The target is a bacterial putative anti-sigma factor antagonist.

Target sequence: MELMIERDGARVNIKPEEEIHFDNYKEVEAAIVKEIEAGATEVSLDLSNVTTLYSMTLGMFNKIAAAISEKGGRFVLTNINSDIRKVMKATRLDKIITVR

Starting nanobody, numbered sequentially: QVQLVESGGGLVQAGGTLKLSCAASGSIFSLYAMAWYRQAPGKQRELVASIDVGGNIEYADSVKGRFTISKDNAENTLYLRMNSLKPEDTAVYYCKALRRIGKTKYGYWGQGTQVTVSS

In silico complex, binder last:
Amino acid sequence: MELMIERDGARVNIKPEEEIHFDNYKEVEAAIVKEIEAGATEVSLDLSNVTTLYSMTLGMFNKIAAAISEKGGRFVLTNINSDIRKVMKATRLDKIITVR
Amino acid sequence: QVQLVESGGGLVQAGGTLKLSCAASGSIFSLYAMAWYRQAPGKQRELVASIDVGGNIEYADSVKGRFTISKDNAENTLYLRMNSLKPEDTAVYYCKALRRIGKTKYGYWGQGTQVTVSS
């Protein structure tokens, strides 16, 4: 999948250029984990091109939030639509992931 | 991986001149498209000027004819010469480097340098 990765000190923004689904979500996960391991203290995922979150993507979000929290960092979602916002509330992922 | 550090900002009177520098470290500078962005208080970050990998230059309409972007690959430094400065040019100016590797675009931002133009 096409990704845009922008680094600003210890803050990293990752923007998928297409939808996240079952055959590409691991590429997004790997990119985020790589930045956490490289010392990022805030990783934001820009979801402006994502209309729906699937169960594997929600599982990925939970794992990432735990991993960056262990390092004292923060996982952030940006540019989410109203359906994604409802899913984040329903799953309680909004309690462990910052939504902007 | 590239690190970018801007310098040369400051306070200047309207009509004045400033030269911003962006020093890059950690990578081969010639492989990157380079740009200057600025962000005024309460506004989004906007493109000011860019040089692509092929050397093609673009300017925002608001700065065309007053600003000159240039790139020194041997010194790993990007420049922005700003002439005829206006109070509207007041902003934090950011250097950005961009490179595509495979399907991924990598962007790197500097910390920014403040430019303040007094009337």

All structures and binding changes here are computed predictions, unconfirmed by measurement.

## Tyrosine at 107

The binder's G107, in CDR3, forms backbone hydrogen bonds with target I5 and R7. If the binder carried G107Y, would binding get stronger? No, it is predicted to weaken. The mutant cannot be placed reliably on the target, so its contacts offer no explanation.

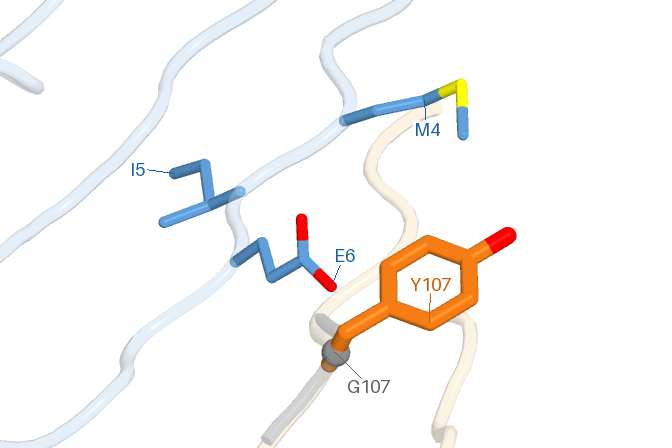
G107Y near target M4, I5 and E6, with the old side chain gray, the new one orange and target residues blue. Each close-up shows one of several predicted models, with close polar atoms joined by dashes; only those that persist from model to model count as bonds in the text.

## Asparagine at 107

How would binding shift with G107N, a smaller, polar replacement for that backbone-bonded glycine? It would likely weaken sharply, and again no dependable pose emerges. Asparagine tends to suit extended strands poorly, which might disturb the pairing.

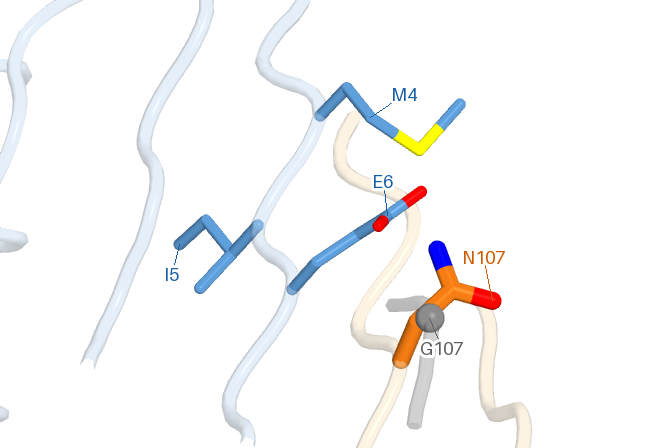
G107N near target M4, I5 and E6.

## Arginine at 103

The binder's K103 rests against target M1 and E2 and bonds to L3 backbone to backbone. What consequence does K103R have? Essentially none is predicted. Arginine keeps those contacts and adds a salt bridge to target E18, perhaps too exposed to matter. The starting design remains the current lead.

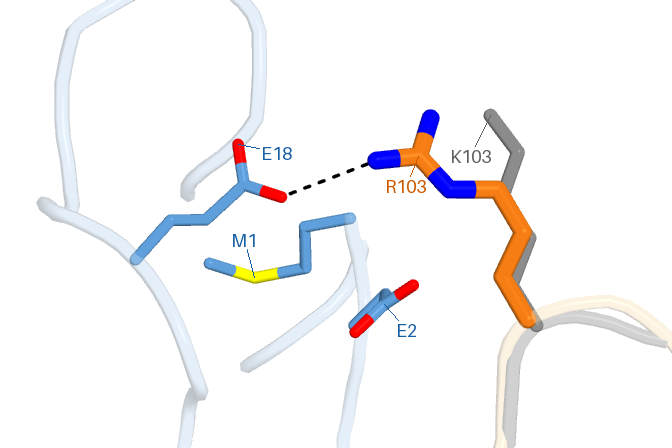
K103R with target M1, E2 and E18.

## Positions 100, 103, 106 and 107

Besides the K103 and G107 contacts, the binder's R100 grazes target E2, and Y106 lies against target I5 and R7. Would R100K+K103V+Y106F+G107V strengthen binding? No, it is predicted to weaken greatly. With no trustworthy pose and four simultaneous mutations, the cause cannot be singled out.

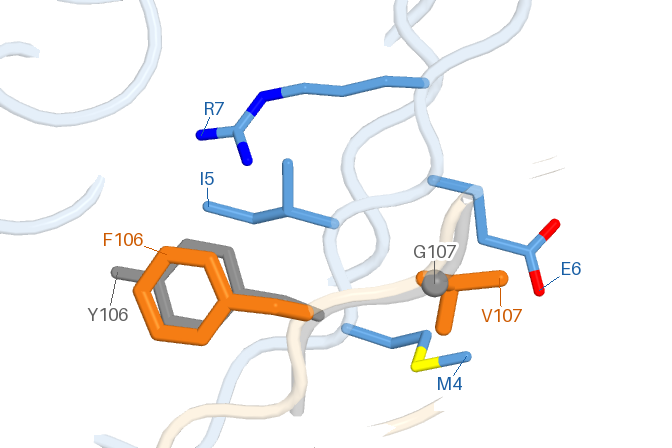
G107V and Y106F overlaid on the earlier pose, with target M4, I5, E6 and R7.

## Serine at 106

How would binding shift if Y106S removed the binder's ring from target I5 and R7? It would likely weaken. Serine hardly reaches either residue, and the binder's T104 loses its packing on target L3. The small side chain probably gives up useful surface and supplies nothing in return.

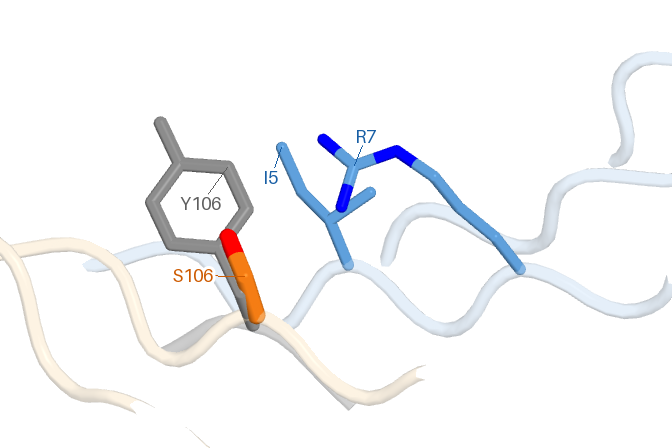
Y106S with target I5 and R7.

## Tyrosine at 100

The binder's R100 only brushes target E2. What does R100Y do? Predicted binding becomes much weaker, and the pose is uncertain. So faint a contact hardly explains this, though arginine might support the loop's shape or complement the acidic surface nearby.

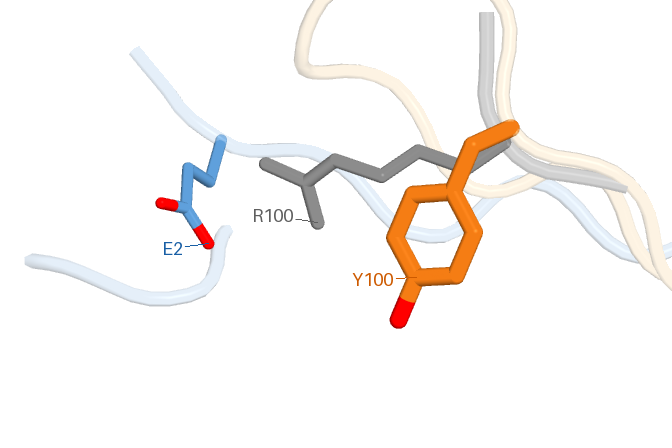
R100Y overlaid on the earlier pose, with target E2.

## Serine at 103

If K103S shortened the binder's side chain lying against target M1 and E2, would binding get stronger? No, it is expected to weaken. The model settles on no reliable pose, but since arginine is tolerated, length or positive charge plausibly matters here.

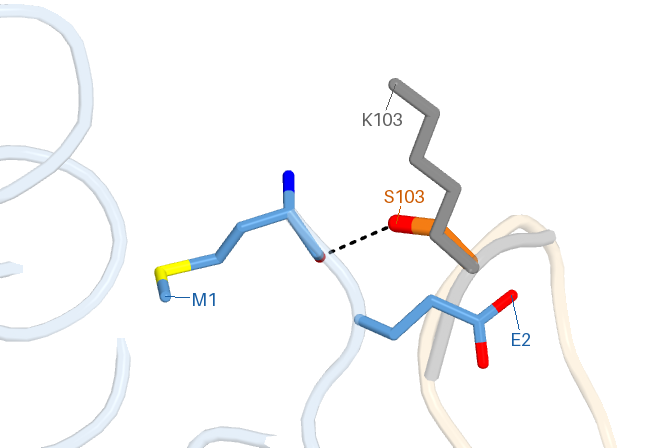
K103S with target M1 and E2.

## Glutamate at 108

The binder's Y108 leans on target R7 and hydrogen-bonds to it. How would Y108E shift binding? It would probably strengthen. Glutamate keeps the packing and forms a salt bridge with R7, so complementary charge is the likely reason. In the binder's framework, Q1 now touches R7, and R45 gains a salt bridge to target D8. This mutant becomes the current lead.

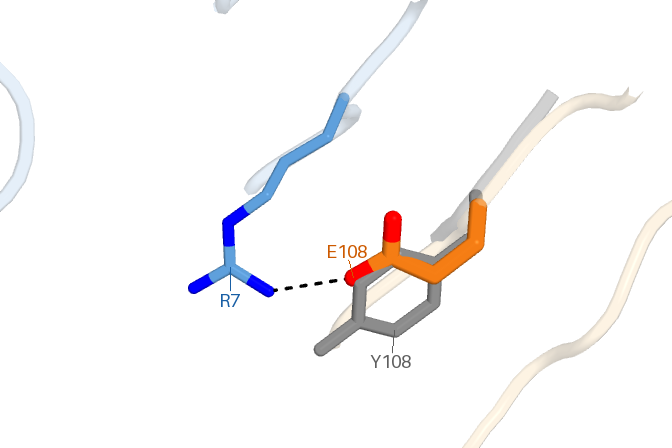
Y108E with target R7.

## Arginine at 103, alongside E108

The binder's K103 still contacts target M1, E2 and L3. What consequence does K103R have in this background? Predicted binding is about unchanged. The salt bridge to target E18 reappears, again apparently adding little, and lysine stays.

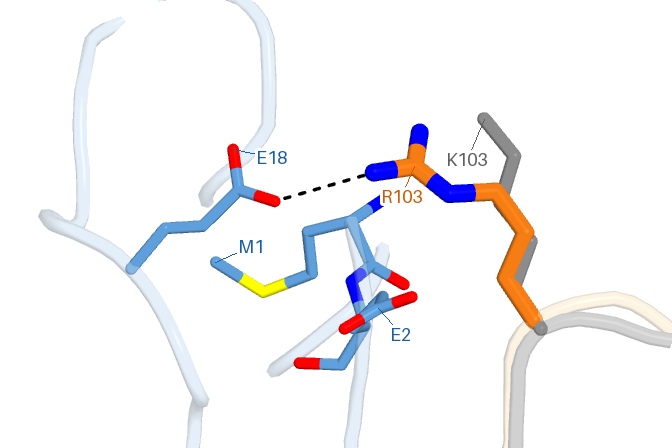
K103R with target M1, E2 and E18.

## Phenylalanine at 107

The binder's G107 holds target I5 and R7 through its backbone alone. Would G107F make binding stronger? Yes, the prediction is that it would. The backbone bonds survive, the ring settles on target M4 and E6, and the binder's W109 gains packing on E6. Covering this partly greasy patch probably helps. Tyrosine's different result could reflect its hydroxyl or the absence of E108 in that mutant. The current lead now carries G107F+Y108E.

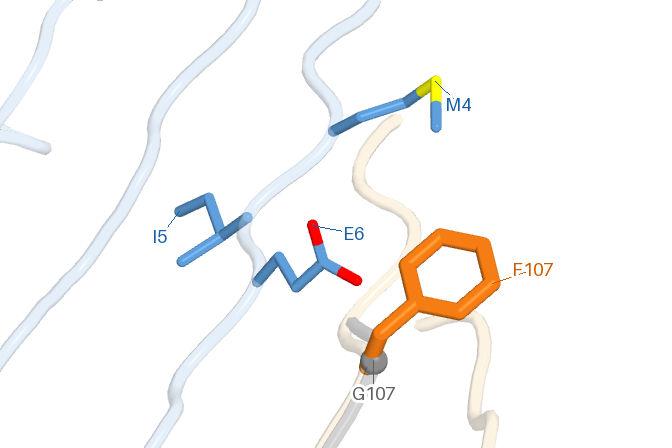
G107F with target M4, I5 and E6.

## Positions 104, 105, 107 and 108

The binder's T104 touches target L3 and I5, and K105 bonds to their backbone. F107 covers target M4 and E6, while E108 pairs with R7. How would T104V+K105T+F107P+E108D shift binding? It would likely weaken drastically, and no credible pose is found. Proline is a suspect because it lacks the amide hydrogen used in strand pairing, but its effect is not isolated.

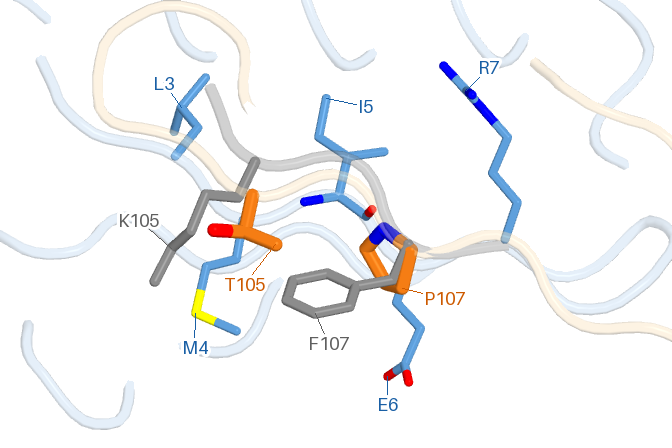
F107P and K105T overlaid on the earlier pose, with target L3 through R7.

## Positions 104 through 107

The binder's T104, K105, Y106 and F107 run along target L3 through R7, with Y106 against I5 and R7. What follows from T104V+K105V+Y106E+F107M? Predicted binding becomes stronger. V104 packs as threonine did, V105 keeps the backbone bonds, and M107 takes over the ring's contacts. E106 trades tyrosine's packing for a salt bridge to target R7.

That charge pairing and valine's preference for strands may both contribute, although no mutation can claim the gain alone. All four enter the current lead.

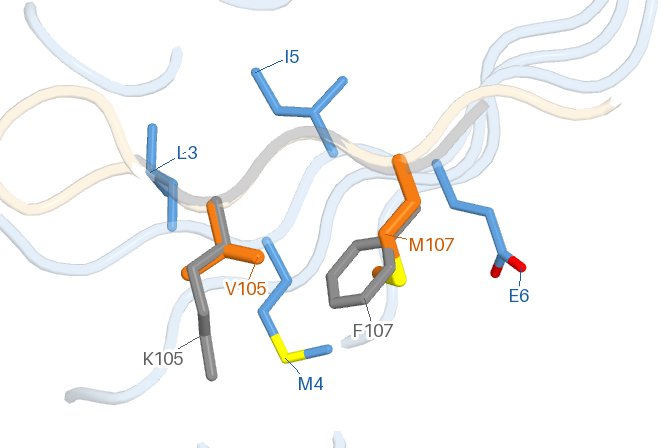
F107M and K105V with target L3, M4, I5 and E6.

## Phenylalanine at 108

The binder's E108 both packs and forms a salt bridge with target R7. Would E108F strengthen binding? No, a large loss is predicted. The ring still touches R7, but the salt bridge disappears, as does the contact from the binder's Q1. Together with Y108E, this suggests that charge matters more here than aromatic surface.

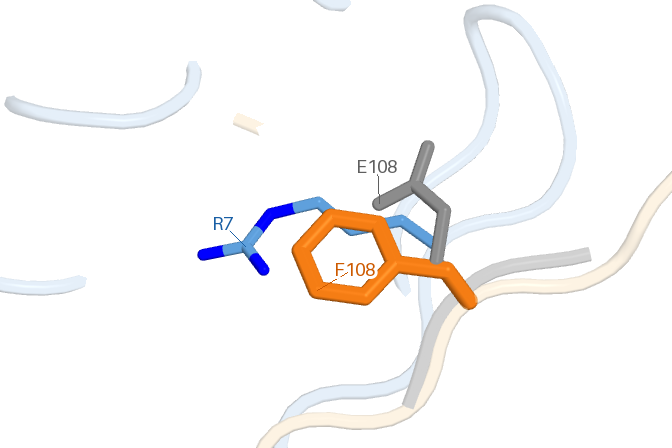
E108F with target R7.

## Positions 103, 105, 107 and 108

The binder's K103 meets target M1 and E2, V105 pairs with L3 and I5, M107 covers M4 and E6, and E108 engages R7. How would K103I+V105L+M107V+E108Q shift binding? It would likely weaken severely. I103 keeps lysine's contacts and L105 reaches target M4, but V107 loses M4, Q108 scarcely meets R7, and the binder's V104 slips off L3. The missing salt bridge is one plausible cause among several.

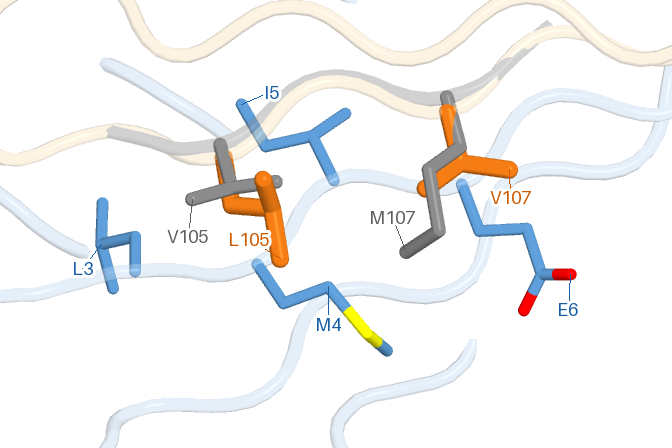
M107V and V105L with target L3, M4, I5 and E6.

## Arginine at 107

What consequence does M107R have, given that the binder's methionine lies across target M4 and E6? Binding is computed to become much weaker. The packing and backbone bonds persist, so the contacts alone do not explain it. Arginine forms no salt bridge with E6, and its charge may be costly beside the nonpolar M4.

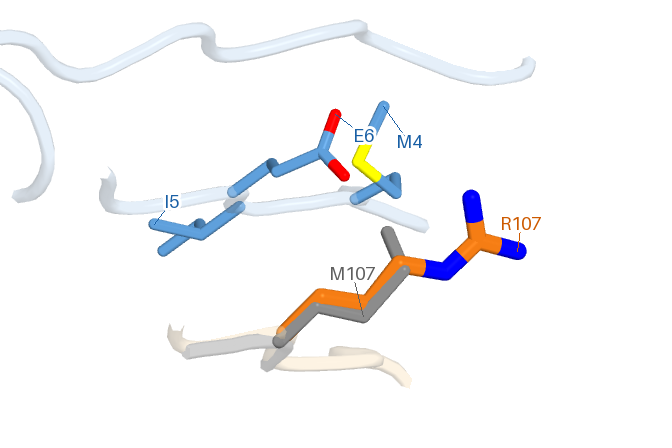
M107R with target M4, I5 and E6.

## Phenylalanine at 103

If K103F put a ring where the binder's lysine meets target M1 and E2, would binding get stronger? No, it is expected to weaken. Phenylalanine keeps E2 and the backbone bond to target L3 but loses M1. A flexible, positive side chain probably suits this spot beside the acidic E2 better.

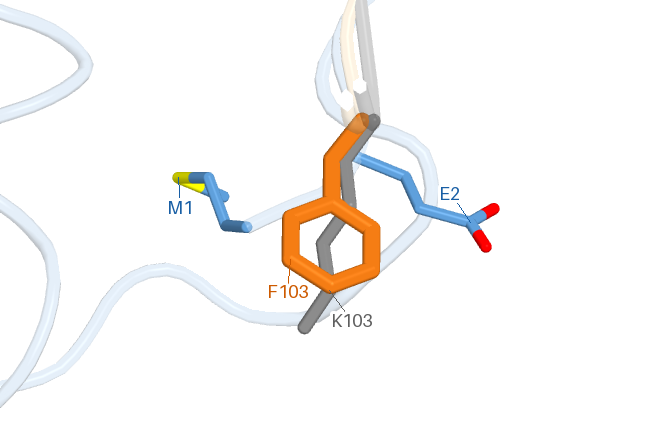
K103F with target M1 and E2.

## Positions 96, 103, 106 and 107

The binder's K96, initially in a salt bridge with target E6, now only skims it. K103 contacts target M1 and E2, E106 pairs with R7, and M107 covers M4 and E6. How would K96P+K103T+E106H+M107K shift binding? It would likely weaken greatly.

P96 makes no lasting target contact, T103 swaps packing on M1 for a hydrogen bond to its backbone, and H106 offers R7 a hydrogen bond in place of the salt bridge. K107 loses M4, though the binder's V105 picks it up, and Q1 leaves R7. Several losses may add up, and their shares cannot be separated.

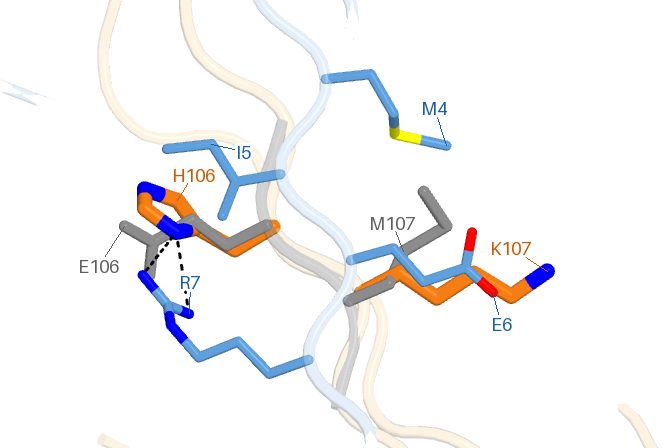
M107K and E106H with target M4, I5, E6 and R7.

## Glutamine at 107

Glutamine is close in size to the binder's M107, which spans target M4 and E6. What does M107Q do? Predicted binding becomes much weaker. The backbone bonds and E6 contact remain, but packing on M4 is gone, suggesting that this position needs hydrophobic character as well as reach.

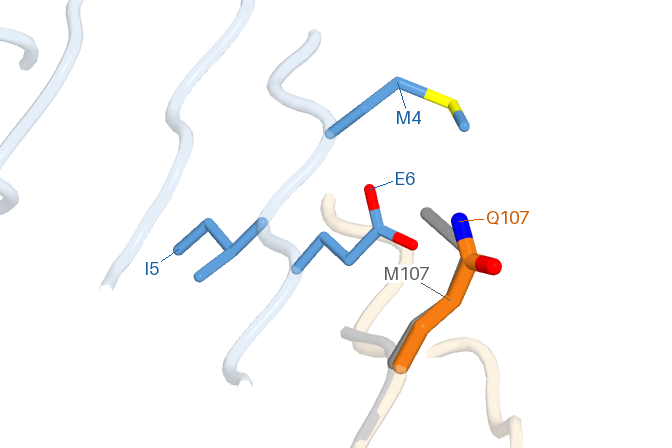
M107Q with target M4, I5 and E6.

## What the target wants

The best design carries T104V+K105V+Y106E+G107M+Y108E. It is predicted to bind far better than the starting nanobody, with a confidently modelled interface.

Final sequence: QVQLVESGGGLVQAGGTLKLSCAASGSIFSLYAMAWYRQAPGKQRELVASIDVGGNIEYADSVKGRFTISKDNAENTLYLRMNSLKPEDTAVYYCKALRRIGKVVEMEWGQGTQVTVSS

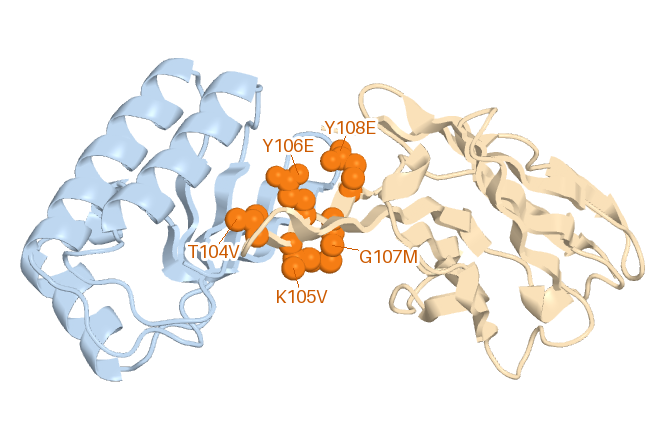
The final complex, with the target pale blue, the binder pale orange and side chains that differ from the start as orange spheres.

The predictions favor a binder whose CDR3 runs alongside the target's N-terminal strand, with positions 103, 105, 107 and framework W109 forming backbone hydrogen bonds to target L3, I5 and R7. W109 also hydrogen-bonds to target E6 and packs against E6 and D8, while framework R45 pairs with D8 and Q1 touches R7.

Among the binder's side chains, they favor lysine or arginine at 103, a hydrophobic methionine or phenylalanine at 107 to cover target M4 and E6, and glutamate at 108 to meet target R7. Valines at 104 and 105 and glutamate at 106 are supported only as part of a combined change.

They disfavor arginine, glutamine, asparagine and tyrosine at 107, the last two tested only in the starting background. They also argue against serine or phenylalanine at 103, serine at 106, an aromatic ring at 108 and tyrosine in place of R100. Proline within the paired strand is suspect on chemical grounds.